# Side-chain substitutions in a minibinder against a PadR family regulator

The target was a PadR family transcriptional regulator from Eubacteriales.

Target sequence: MYIDMDCPCQGKNLDKLLQPLILCILARGQDMHGFAIIKEIAKVPRFEDKVPDATGVYRYLKKMEGSGLLTSKWELDEEDDAGKPKRVFSITAQGRGCLANWSLALVDYEKYIHQLVEMINESV

Starting binder sequence: QRSFDFDDSDEALFRAIIQKLLKDLRENGLSEEALELYKKLKDRKNWDNAFYYLDEFLEFLSDKLD

Modelled complex:
């Protein structure tokens, strides 16, 4: 069931954590164009029944490239006689280091979230 | 041969993204760009290049919003 974004009690203000998610997608996949990245984001269960914010994803991709976490290049498919190039994104070594740092930070955050859920369940 | 035969879920996602992008372009004073994108994708023969146009316009809009 789709949850109305007008109710803050439904988690509408929770951070989507797109930077570590994008890094994870690129680290597991090969070089990927933007639609493929957006498609992988849309498969995450938290987002599967929502239209992804493609413009927001591209803003993250550009900022992350500017910070050295990923690179991009325009590639032409050799089998595409009439096609235009696709912009392809790849994770860098710095991006993999950033992803490792995110893993540590998110493990700690997960422990707090678990504790908070237990506190809430004991208070209802 | 290139694979531009979207399955139903890919096509639905692509259409939803395009509709949102067209709306965002118009709301940010880029109505001529929105019309240009619509014209390029209205013709199914241009869908072999659909990802190029999507990438180009998403990047352009993201620059505008920054």
């Amino acid at each position: 069931m789709y949850i109305d974004m007008d109710c803050p009690c439904q988690g509408k203000n929770l951070d989507k954590l797109l930077q570590p998610l994008i890094l994870c997608i690129l680290a597991r996949g090969q070089d990927m164009h933007g639609f493929a990245i957006i498609k992988e984001i849309a498969k995450v269960p938290r987002f599967e029944d929502k239209v992804p914010d493609a413009t927001g994803v591209y803003r993250y991709l550009k900022k992350m490239e500017g910070s050295g976490l990923l690179t991009s290049k325009w590639e032409l498919d050799e089998e595409d006689d009439a096609g235009k190039p696709k912009r392809v994104f790849s994770i860098t070594a710095q991006g993999r280091g950033c992803l490792a740092n995110w893993s540590l930070a998110l493990v700690d955050y997960e422990k707090y979230i678990h504790q908070l859920v237990e506190m809430i369940n004991e208070s209802v | 041969q290139r694979s531009f035969d979207f399955d139903d879920s890919d096509e639905a996602l692509f259409r939803a993204i395009i509709q949102k992008l067209l709306k965002d372009l118009r709301e940010n004073g880029l109505s001529e760009e929105a019309l240009e994108l619509y014209k390029k994708l209205k013709d199914r023969k241009n869908w072999d290049n659909a990802f190029y146009y999507l990438d180009e316009f998403l990047e352009f809009l993201s620059d505008k919003l920054d």

All structures and binding outcomes reported here were computed rather than measured.

## 1. Variant D10L/N49F/D63E

With D10L/N49F/D63E, the complex was predicted to form far less readily, and no reliable pose emerged. In the starting binder, Asp10 formed a salt bridge with target Lys39, Asn49 hydrogen-bonded to the backbone of target Lys84, and Asp63 paired with target Lys62. Leucine and phenylalanine cannot supply such polar interactions, a plausible cost. The starting sequence remained the working design.

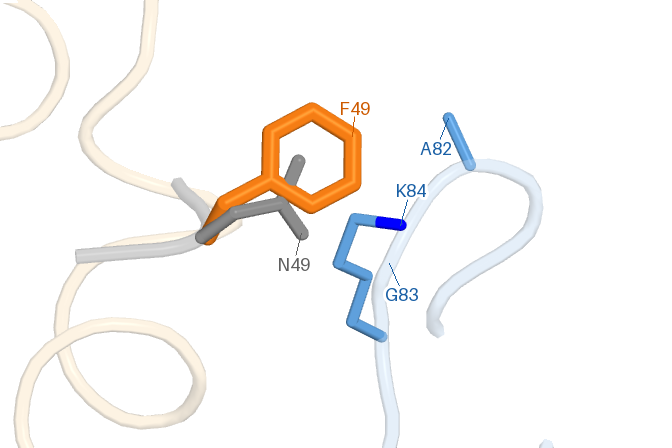
N49F overlaid on the earlier pose near target Gly83 and Lys84, with the old side chain gray, the new one orange and target residues blue. In every panel, a dashed line is a polar contact in that particular model; the text goes by what most predictions agree on, which may be fewer bonds.

## 2. Variant Y52F/L54D/D63E

Modelling indicated that Y52F/L54D/D63E greatly weakened the interface, leaving its geometry uncertain. Leu54, in the binder's third helix, had packed against target Phe35. Placing a carboxylate against that ring was the likeliest penalty, as the other substitutions were conservative.

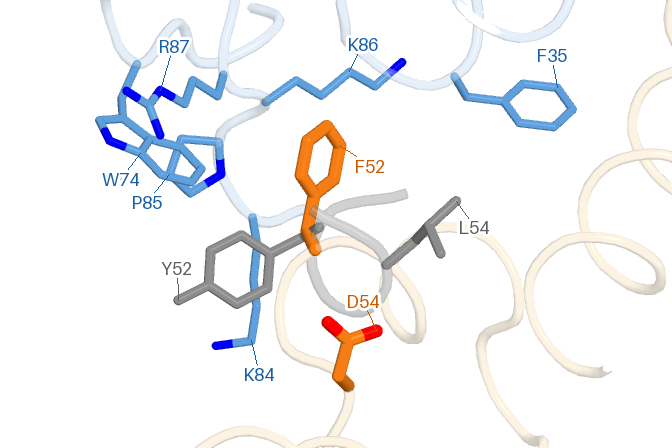
Y52F and L54D overlaid on the earlier pose near target Phe35, Trp74, Lys84 and Pro85.

## 3. Variant F4L/A16P/L58A

The F4L/A16P/L58A variant was expected to bind worse and could not be placed with confidence. Binder Phe4 had made no stable contact, whereas Ala16 lay against target Val51, and Leu58 against target Ala54, Thr55 and Tyr58. Proline may have disrupted the first helix, and alanine may have left a cavity.

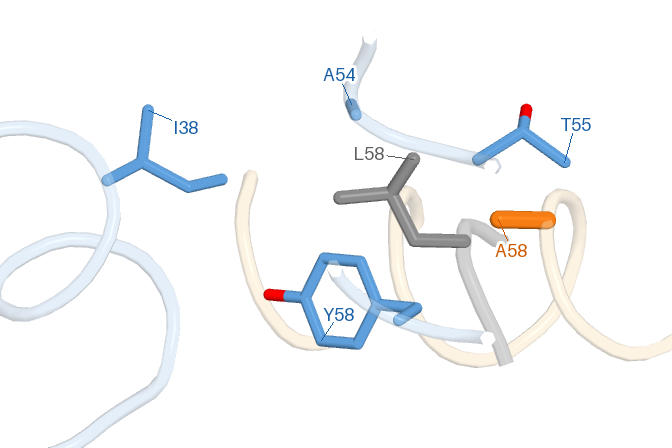
L58A with target Ile38, Ala54, Thr55 and Tyr58.

## 4. Variant D10G/F51Y/S62E

After D10G/F51Y/S62E, predicted complex formation was far less favorable, with no dependable pose. Glycine removed the charge facing target Lys39, and tyrosine added a hydroxyl where binder Phe51 had met target His33, Phe35 and Lys86. Glutamate may also have crowded target Tyr58 and Arg59, which had rested against binder Ser62.

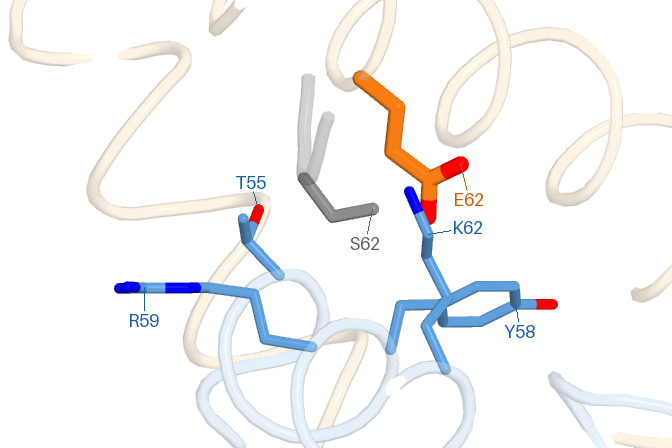
S62E overlaid on the earlier pose near target Tyr58, Arg59 and Lys62.

## 5. Variant Y52F

In the model, Y52F left the interface about as strong as before. Phenylalanine packed against target Trp74, Lys84 and Pro85 just as tyrosine had, suggesting that the hydroxyl was dispensable. The substitution was not retained.

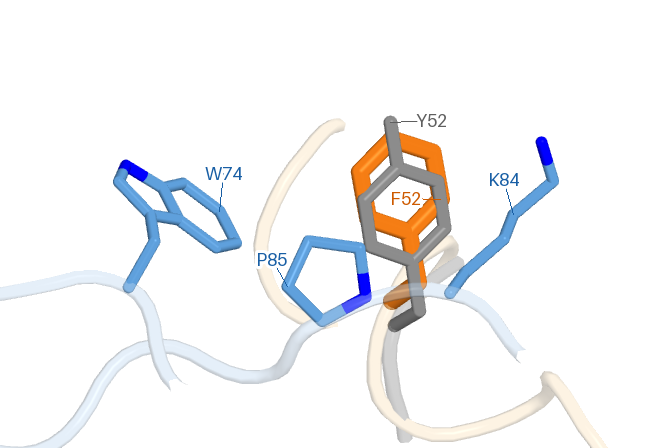
Y52F with target Trp74, Lys84 and Pro85.

## 6. Variant R2H/K42L/Y52F

The R2H/K42L/Y52F variant probably bound worse, according to the prediction. Binder Phe52 kept its partners, and Lys20 gained contact with target Val51. Since Y52F alone was neutral, suspicion fell on the other substitutions. However, binder Arg2 had only grazed target Asp80, and neither His2 nor either residue at position 42 engaged the target steadily, so the contacts explained little.

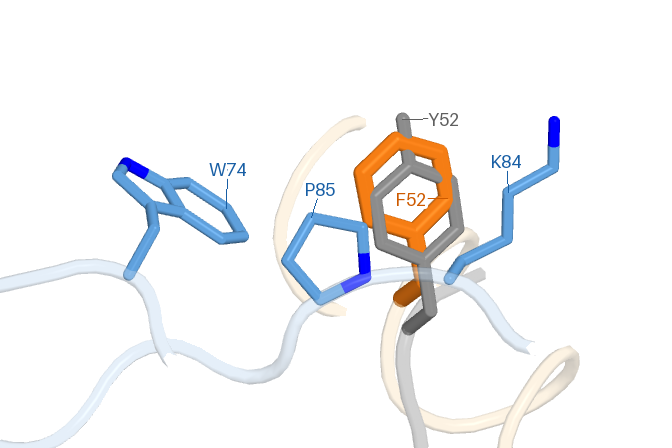
Y52F in this variant, with target Trp74, Lys84 and Pro85.

## 7. Variant L13H/Y52R/Y53E

With L13H/Y52R/Y53E, the complex was computed to form far less readily, and its arrangement was unresolved. Binder Leu13 had covered target Phe35, Lys39 and Pro52, while Tyr52 and Tyr53 both lay against target Lys84. Polar or charged replacements presumably suited these packing sites poorly.

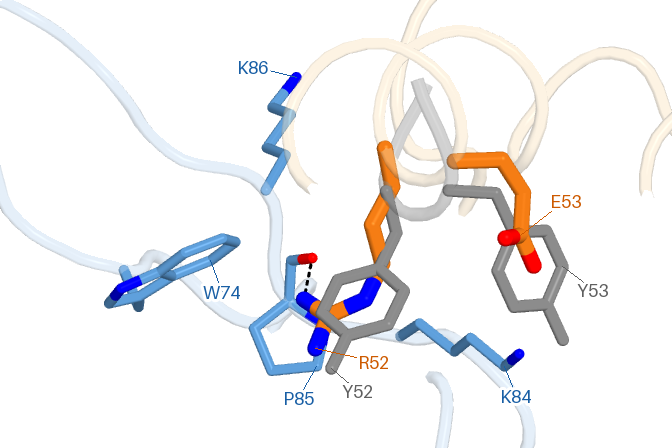
Y52R and Y53E with target Trp74, Lys84, Pro85 and Lys86.

## 8. Variant D10E

Modelling suggested that D10E left the strength of the interface essentially unchanged. The longer glutamate preserved the salt bridge with target Lys39 and also packed against it. Either acid appeared adequate, and the working design kept Asp10.

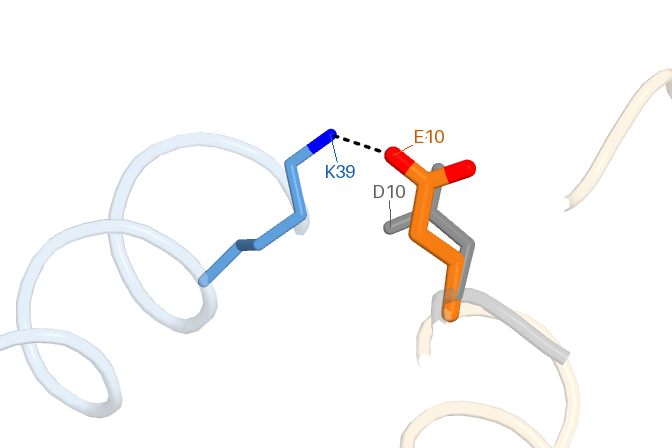
D10E with target Lys39.

## 9. Variant E59N

The E59N variant was predicted to bind better and became the working design. Binder Glu59, in the third helix, had formed a salt bridge with target Arg87, whereas asparagine only brushed target Tyr58, Lys62 and Arg87. Elsewhere, binder Arg2 paired with target Glu79, but Asp48 approached the like charges of target Asp77 and Asp80. These mixed changes did not clearly explain the gain, although the original salt bridge was evidently expendable.

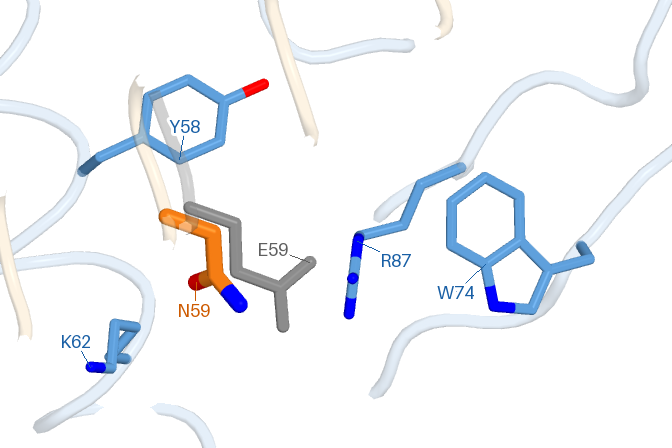
E59N with target Tyr58, Lys62, Trp74 and Arg87.

## 10. Variant D10Y/D48Q/L58I

Once the working design underwent D10Y/D48Q/L58I, the predicted complex formed far less readily and lacked a trustworthy pose. Tyrosine removed the charge paired with target Lys39. Glutamine would have relieved repulsion from target Asp77 and Asp80, but at the price of Asp48's salt bridge with target Lys86. The β-branched isoleucine may also have fitted the Leu58 site poorly.

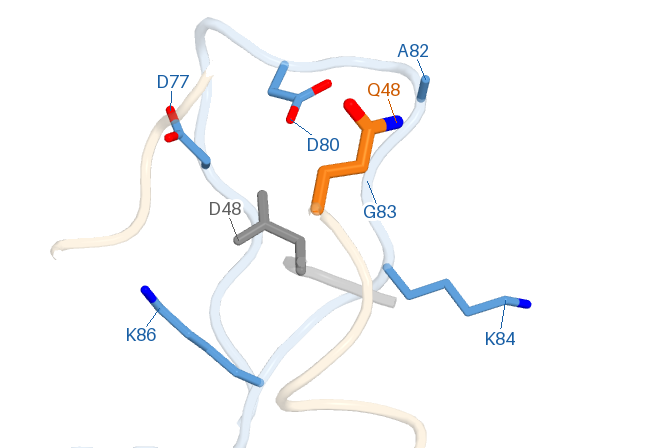
D48Q with target Asp77, Asp80, Lys84 and Lys86.

## 11. Variant Q1E/N46H/L58N

The model indicated that Q1E/N46H/L58N weakened the interface. Binder position 1 remained unengaged, and His46 lost the hydrogen bond from Asn46 to target Asp80. Binder Asn58 hydrogen-bonded to target Thr55 and still touched Tyr58, but no longer Ala54. Binder Asp48 also lost its salt bridge, and Ser62 its packing. The new hydrogen bonds apparently could not offset these losses.

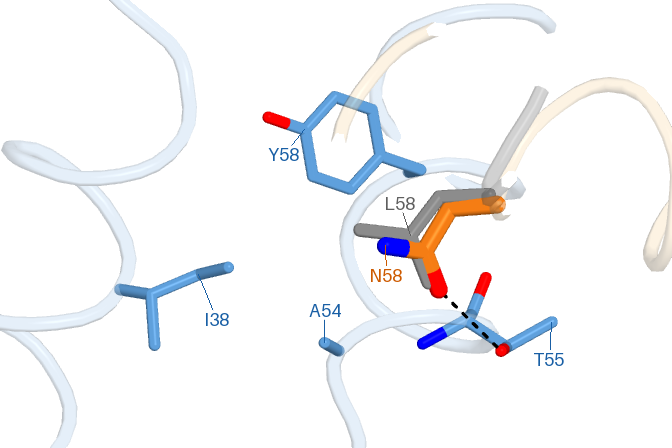
L58N with target Ile38, Ala54, Thr55 and Tyr58.

## 12. Variant Q1N/I17Y/D24N

The Q1N/I17Y/D24N variant was expected to bind far worse, and no convincing pose was found. Binder Gln1 had no stable partner and Asp24 only skimmed target Thr55, whereas Ile17 packed against target Phe35. Crowding by the bulky tyrosine was therefore a plausible, though untested, cause.

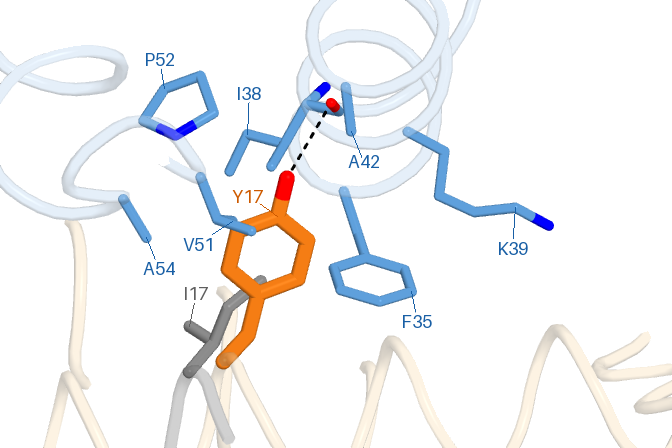
I17Y with target Phe35, Ile38, Val51 and Ala54.

## 13. Variant A16Y/Y52D/S62W

With A16Y/Y52D/S62W, predicted association was far poorer and the pose was undetermined. Large rings replaced small binder residues facing target Val51 (Ala16) and target Tyr58 and Arg59 (Ser62), while aspartate removed the ring beside target Trp74. Overfilling, lost packing or both could have been responsible.

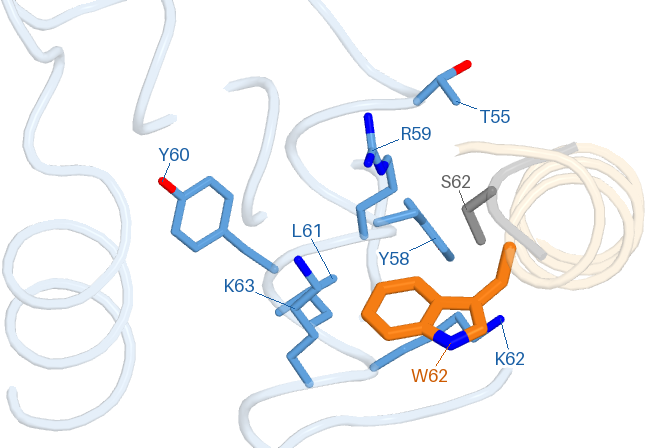
S62W overlaid on the earlier pose near target Thr55, Tyr58, Arg59 and Lys62.

## 14. Variant R2N/K20Q/D66Q

Modelling indicated that R2N/K20Q/D66Q strengthened the interface, and all three substitutions were carried forward. In the first helix, Lys20 had rested on target Val51, whereas Gln20 hydrogen-bonded to the backbone of target Pro52 and Ala54. Binder Ile17 gained contact with target Ile38, and Asp24 hydrogen-bonded to target Thr55, albeit close to the like charge of Asp53.

In exchange, binder positions 2 and 66 gave up salt bridges with target Glu79 and Arg59, respectively, while Phe6 left target Phe35 and Leu13 left target Pro52. Glutamine's amide suited the available backbone groups and may have driven the gain, but K20Q was not tested alone.

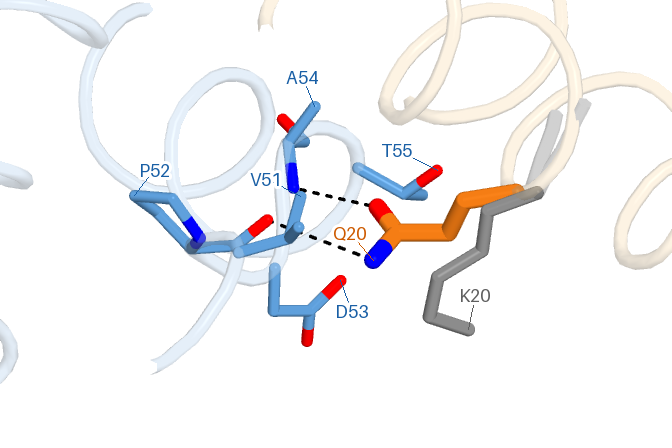
K20Q with target Val51, Pro52, Asp53 and Ala54.

## 15. Variant F6V/F51I/S62A

The F6V/F51I/S62A variant probably bound better, by prediction, and became the working design. Neither residue at binder position 6 held a steady contact. Ile51 kept the packing against target His33 and Phe35 and added Lys86. Ala62 retained serine's contacts with target Tyr58 and Arg59, and binder Asn59 settled against that tyrosine. A closer fit and alanine's helical preference may both have contributed.

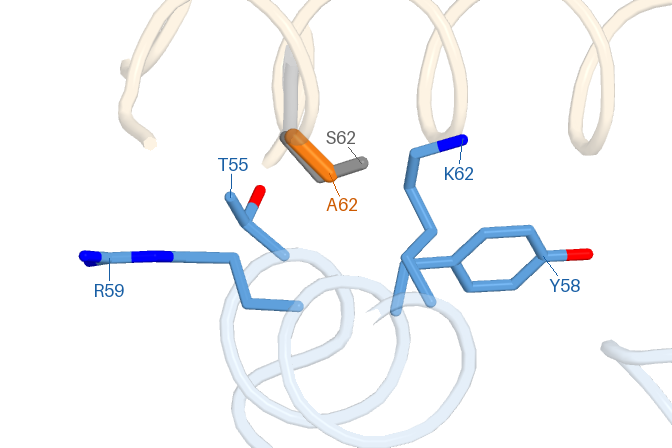
S62A with target Thr55, Tyr58, Arg59 and Lys62.

## 16. Variant I17V

With I17V, the complex was predicted to form about as readily. Binder Ile17 had packed against target Phe35 and Ile38, whereas the shorter valine only lightly touched these residues, along with Val51 and Ala54. The site apparently tolerated a little slack, and isoleucine was kept.

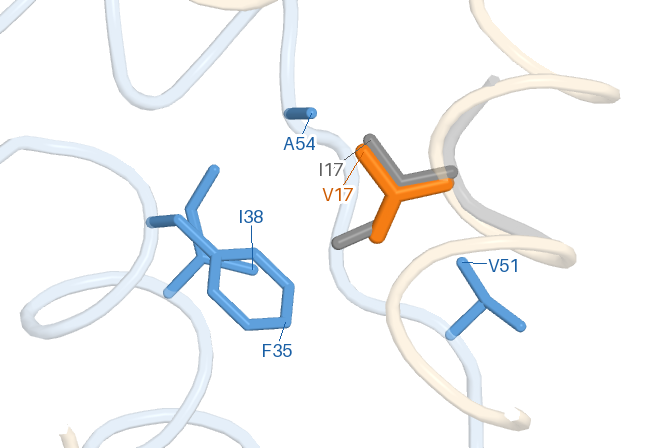
I17V with target Phe35, Ile38, Val51 and Ala54.

## The resulting design and the target's preferences

The best design was that of variant 15, which carried R2N/F6V/K20Q/F51I/E59N/S62A/D66Q. It was predicted to bind far better than the starting sequence, with a confidently modelled interface.

Final binder sequence: QNSFDVDDSDEALFRAIIQQLLKDLRENGLSEEALELYKKLKDRKNWDNAIYYLDEFLNFLADKLQ

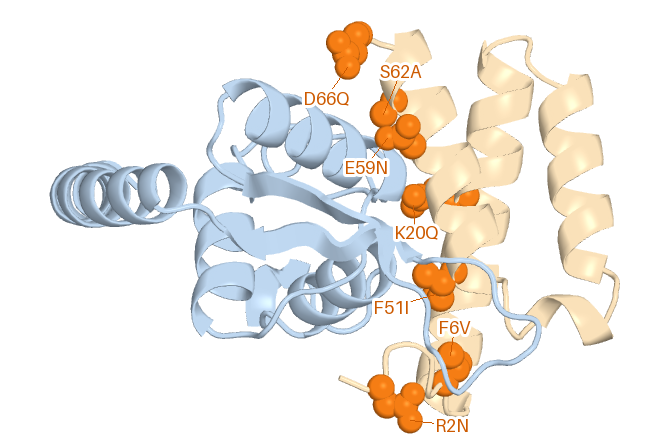
The final complex, with the target pale blue, the binder pale orange and side chains differing from the start as orange spheres.

The predictions favored a hydrophobic cluster around target Phe35, supplied by binder Leu13, Phe14, Ile17, Ile51 and Leu54, with valine also tolerated at position 17. They likewise favored an aromatic ring at binder position 52 beside target Trp74, leucine at 58 against target Ala54, Thr55 and Tyr58, and small residues at 16 and 62.

Among polar contacts, the better-scoring designs kept an acid at binder position 10 opposite target Lys39 and used neutral amides: Gln20 and Asn49 against target backbone, and Asn59 beside target Tyr58 and Lys62. Salt bridges from binder positions 2, 59 and 66 could be given up.

The predictions disfavored variants that put charge into packing sites, added bulk at binder positions 16, 17 or 62, placed proline in the first helix, or removed Leu58 or the acid at position 10. Because each of these changes came alongside others, the individual cautions remained inferences.